Shaping a minibinder against a VapC ribonuclease

The target was a VapC toxin family PIN domain ribonuclease from Methanosarcinales: MKLFIDTSAFVARLDKKDACHDAAIEVFTAIARGIYKYNKLYTSNYVLDESVTHILYRRKRHDHAIQMLDLIVNSRYITMLWVTDDVQNRAILLFRKYTDQILSMTDCTSAVLMNEYGMDTIFTFDGDFNAIGFKIIPE

The starting design was a 68-residue minibinder: QSLDEQMDRVIERAIRVLEEVRLSEEQSDRIDDMLFELRIFGAPNSPATRKLVAEFRRYLEEVAEENQ

Every structure here was computed, and every outcome was inferred from those models rather than measured. Target residues are always labelled as such; all others belong to the binder.

The site combined a hydrophobic patch (target F28, I31, A32, L41, L71 and I78) with three arginines (target R13, R33 and R76). Binder helix 2 and the following loop laid F36, I40 and F41 on the patch, while E37, D32 and, from helix 1, D8 paired with the respective arginines. Each candidate was built on and compared with the current lead, initially the starting design.

The first candidate combined F36A with R39Q and ranked far lower. F36 had rested against target R13, I25 and F28, and R39 had hydrogen-bonded to the backbone of target A32. No reliable binding pose emerged. Losing the ring or shortening the hydrogen-bond donor could each have been responsible.

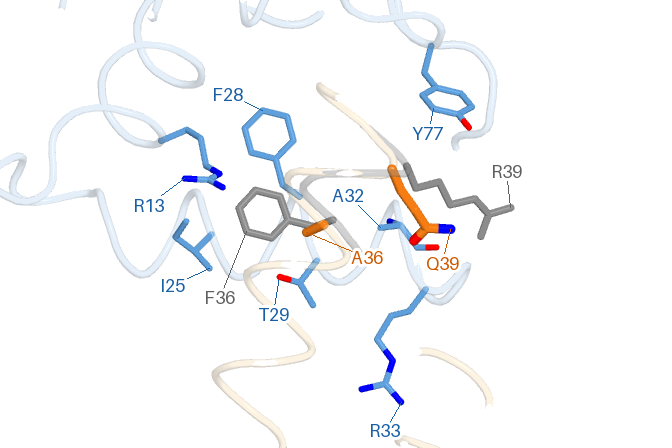
F36A and R39Q near target R13, F28 and A32, with old side chains gray, new ones orange and target residues blue. The close-ups each come from a single predicted structure, whose polar contacts are dashed; the text counts only contacts that most of the models share.

M7T with R39K scored below the current lead. M7 had touched target Y77, which the shorter threonine might not reach, whereas lysine kept the charge of R39 beside target A32. The complex was too uncertain to separate their effects.

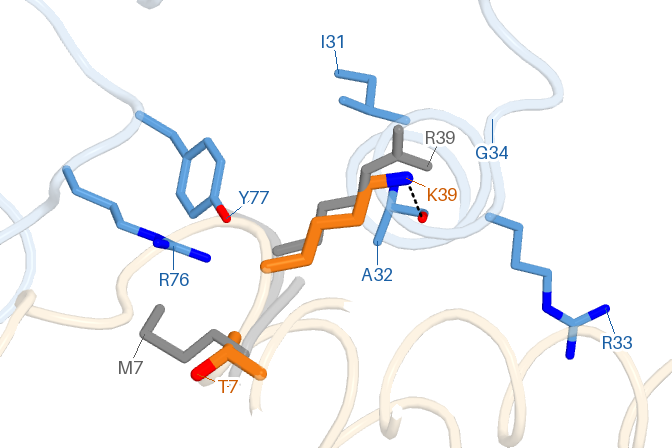
R39K and M7T beside target A32, R76 and Y77.

D32E, E37Q and F41Y together ranked far worse. They lengthened the acid paired with target R33, neutralized the one paired with target R13, and added a hydroxyl to a ring lying among target F10, F28, L71 and I78. Though conservative on paper, the set left the binder without a dependable placement.

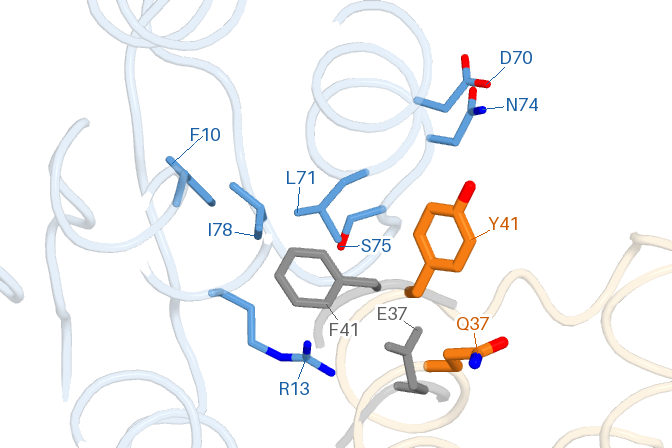
F41Y and E37Q with target F10, R13, L71 and I78.

The pair E37F and R39L was predicted to be very harmful. Hydrophobic side chains could supply neither the salt bridge to target R13 nor the hydrogen bond to target A32, which may explain why no convincing complex formed.

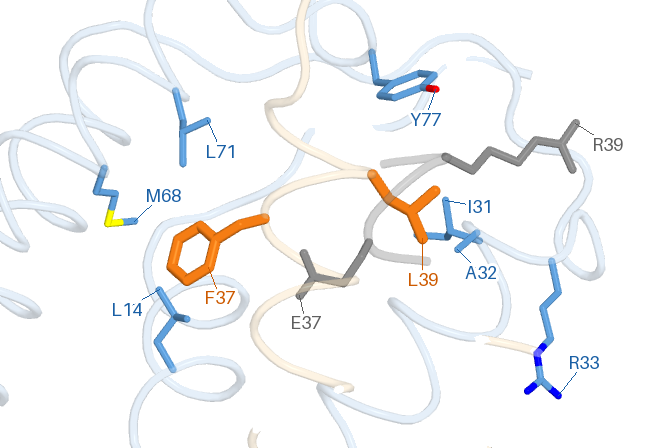
R39L and E37F near target L14, A32 and L71.

With D4Q, D32Q and I40L, the modelled interface deteriorated sharply, and the pose became uncertain. Negative charges beside target R76 and R33 were gone, and leucine altered the branching of a side chain fitted against target F28, I31, A32 and L41. Either charge or shape might have mattered.

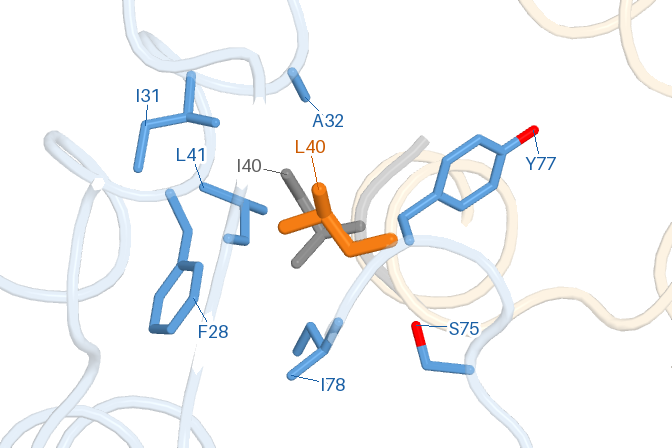
I40L among target F28, I31, A32 and L41.

I15L with F41A ranked higher and became the current lead. I15 had only grazed target A32, whereas L15 leaned on target R33. A41 gave up most of the ring's contacts but still met target L71, and its backbone hydrogen-bonded to that of target S75. Elsewhere, D33 paired with target R13 and F36 reached target L71, while D4, M7 and L35 lost contacts. Removing bulk may have let the loop settle differently, although neither substitution was tested alone.

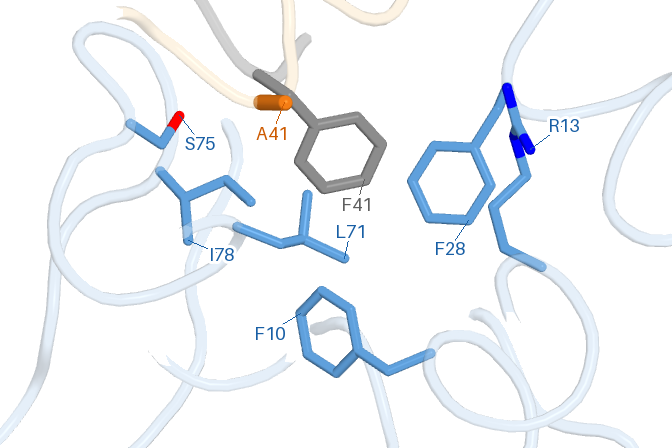
F41A with target F10, F28, L71 and S75.

T49Q scored far below the current lead. T49, in helix 3, had no consistent contact with the target, yet the candidate could not be placed reliably. The contacts do not explain this; glutamine may have disturbed the binder's own fold.

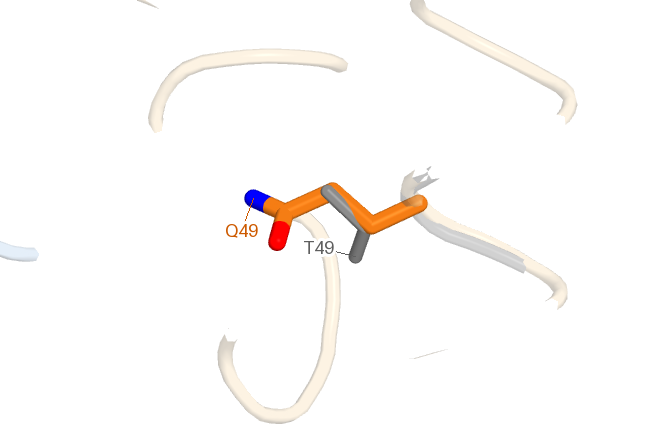
T49Q laid onto the earlier pose, with no target residue close enough to draw.

R39K alone was predicted to be helpful and was carried forward. Like arginine, lysine hydrogen-bonded to the backbone of target A32 and lay against target A32 and Y77, while M7 gained contact with target R76. The slimmer cation perhaps fitted better. This cast suspicion on M7T in the earlier pairing, although the background had since changed.

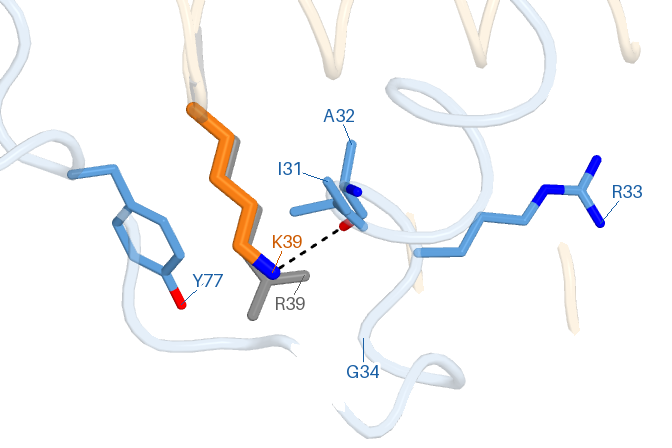
R39K beside target A32, G34 and Y77.

R22P ranked lower. Neither residue at this loop position engaged the target consistently, so the contacts offer no explanation, though proline may have constrained the turn unfavorably.

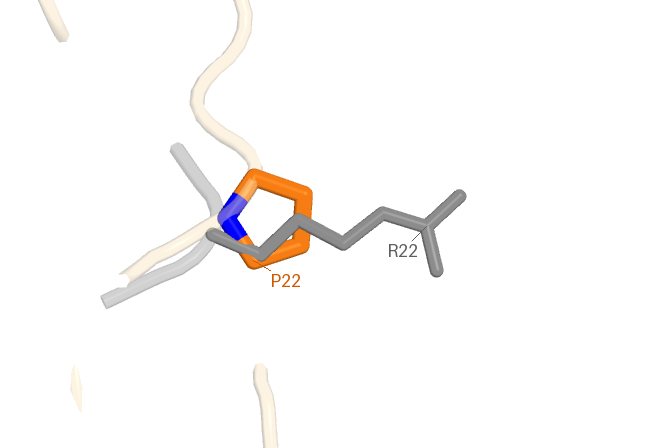
R22P, with no target residue in range.

K39D ranked far worse and gave no trustworthy pose. Aspartate is short and negative, and presumably could replace neither lysine's hydrogen bond to target A32 nor its packing against target Y77.

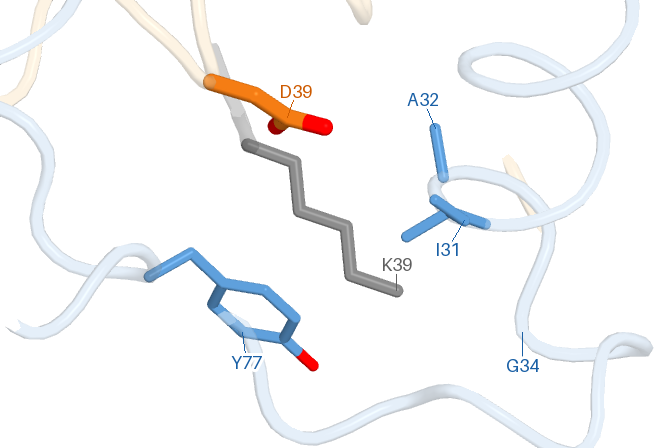
K39D laid onto the earlier pose, near target A32 and Y77.

K39V with A41T also scored far below the current lead. Valine removed the donor to target A32, and threonine put a branched side chain where alanine had just brushed target L71. Without a credible complex, the blame could not be divided.

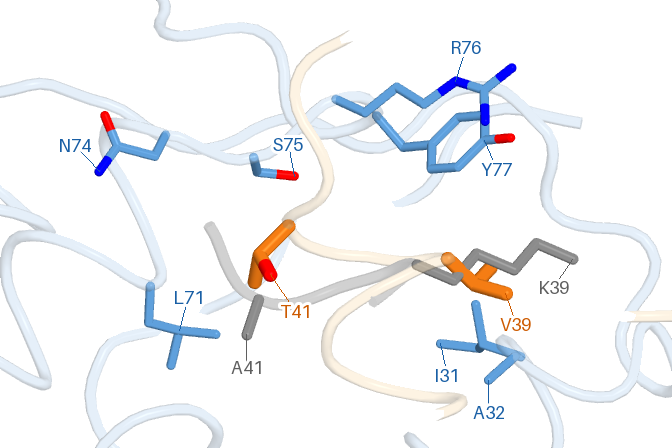
K39V and A41T near target A32, L71 and Y77.

S2T left the ranking about unchanged and was not kept. Neither small polar residue made lasting contact with the target from this position near the N-terminus.

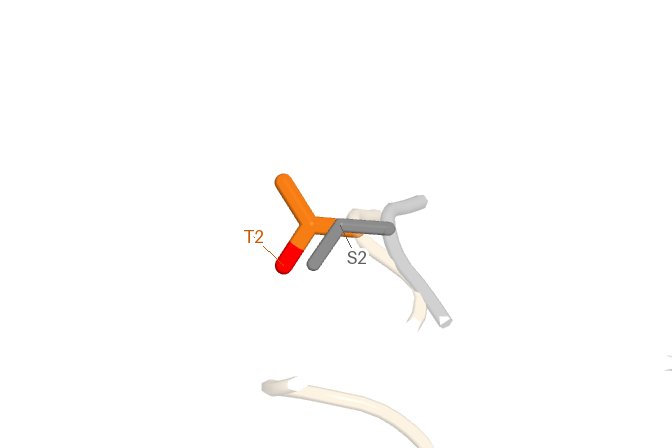
S2T, with no target residue nearby.

With D33E, N45D and Y59E, the modelled interface improved, and all three entered the current lead. D33 had formed a salt bridge with target R13, but E33 had no stable partner in this model. Loop position 45 and helix 3 position 59 lacked regular target contacts before and after, while D4 regained target R76. Extra negative charge might suit this arginine-rich site, but direct contacts scarcely explain the gain.

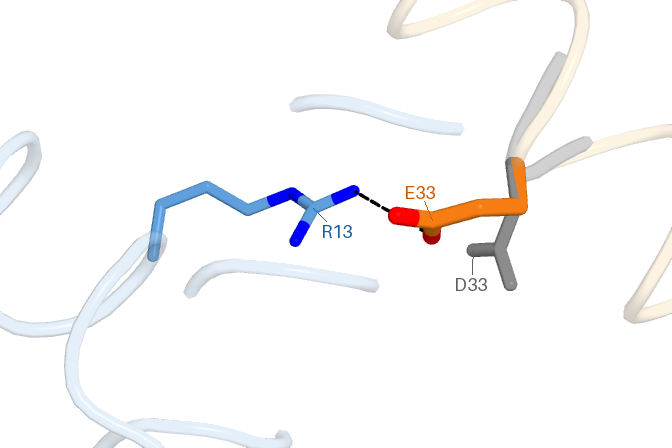
D33E beside target R13.

D32R was predicted to be strongly harmful. D32 had touched target T29 and formed a salt bridge with target R33. Reversing its charge probably turned attraction into repulsion, and the binder no longer had a well-defined position.

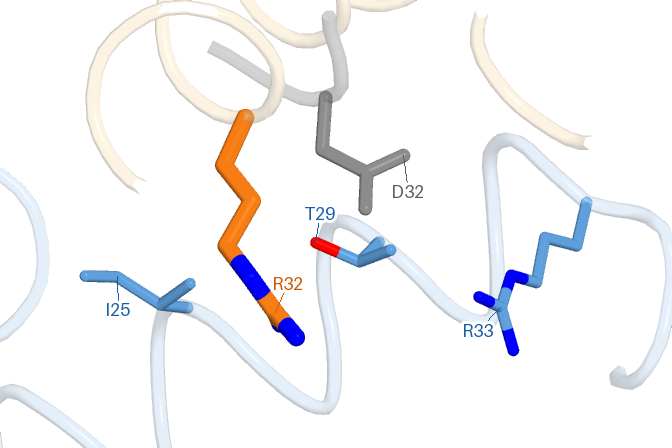
D32R with target I25, T29 and R33.

K39A with G42N ranked far lower, again without a reliable pose. Alanine removed the side-chain hydrogen bond to target A32. G42, whose backbone by now bonded to that of target L71, may have needed glycine's conformational freedom, but its role was not isolated.

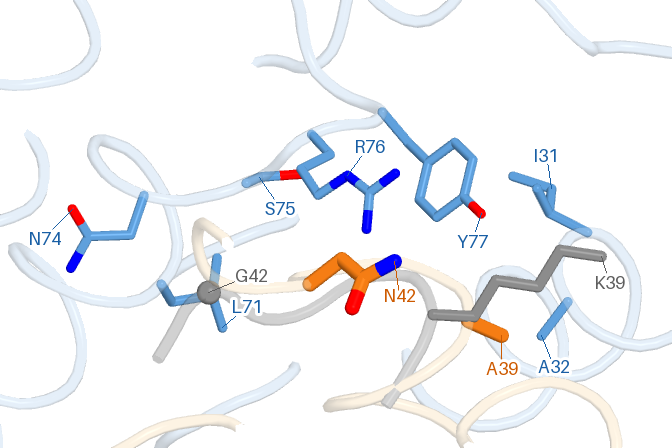
K39A and G42N near target A32, L71 and N74.

K51R scored about level with the current lead and was set aside. It preserved the charge at a helix 3 position where neither side chain held on to the target.

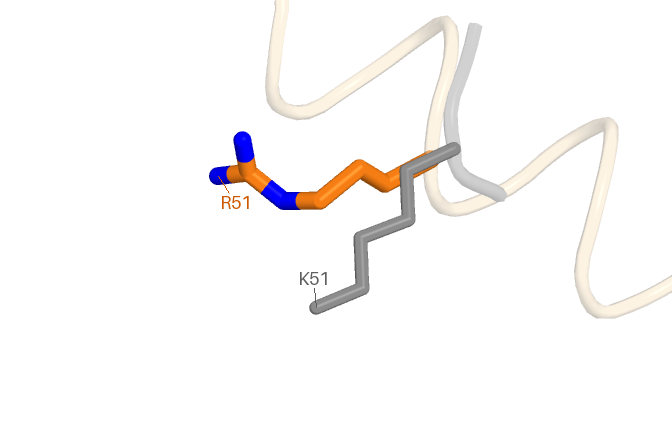
K51R, with no target residue close enough to show.

I40M ranked worse. Methionine retained contact with target F28 and the backbone hydrogen bond to target S75, and traded target A32 for target I31, L41 and I78. However, G42 lost its hydrogen bond to target L71, and D4 left target R76. The longer side chain seemed to reach further into the patch at the expense of the neighboring loop.

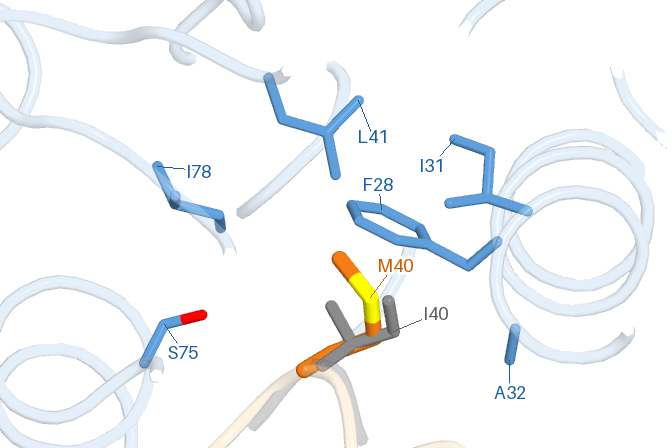
I40M among target F28, I31, L41 and I78.

S46P ranked higher and was retained. Neither residue contacted the target consistently, but I40 gained target L41, the A43 backbone hydrogen-bonded to target N74, and P44 met target D70, while D4 lost its packing against target R76. Proline at the start of helix 3 may have steadied the preceding binding loop.

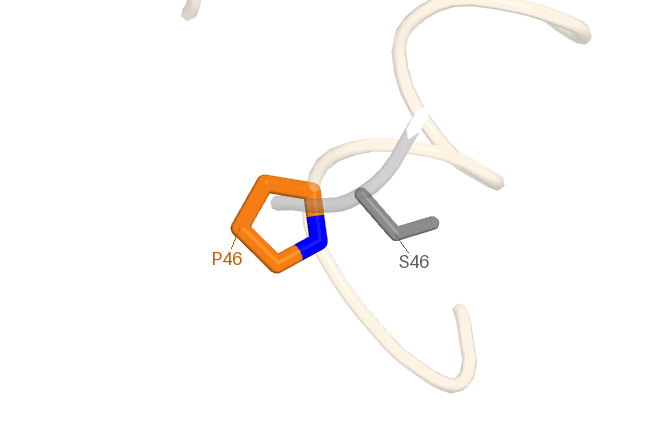
S46P, with the old binder laid onto the new pose and no target residue in range.

That candidate was the best overall, ranking far above the start with a confidently predicted interface. It carried I15L, D33E, R39K, F41A, N45D, S46P and Y59E: QSLDEQMDRVIERALRVLEEVRLSEEQSDRIDEMLFELKIAGAPDPPATRKLVAEFRRELEEVAEENQ

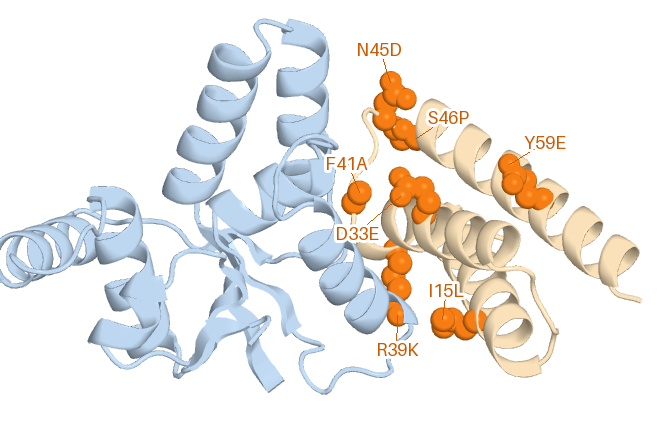
The final complex, with the target pale blue, the binder pale orange and side chains that differ from the start as orange spheres.

For this target, the predictions favored a hydrophobic center of F36 and I40 against target F28 and its neighbors, with isoleucine preferred to methionine. Acids surrounded it: in the final model, D32 paired with target R33, E33 with target R13, and D4 and D8 with target R76, although the D4 and E33 contacts varied between models. L15 and L18 also rested on target R33. Position 39 did best with a long, positive hydrogen-bond donor, lysine above arginine, for the backbone of target A32.

The favored loop had small residues at positions 41 to 43, offering backbone hydrogen bonds to target L71 and N74, followed by proline at 46. The predictions argued against reversing the charge at 32 or 39 and against lengthening 40. They also disfavored glutamine at 49 and proline at 22, even though neither position had steadily touched the target.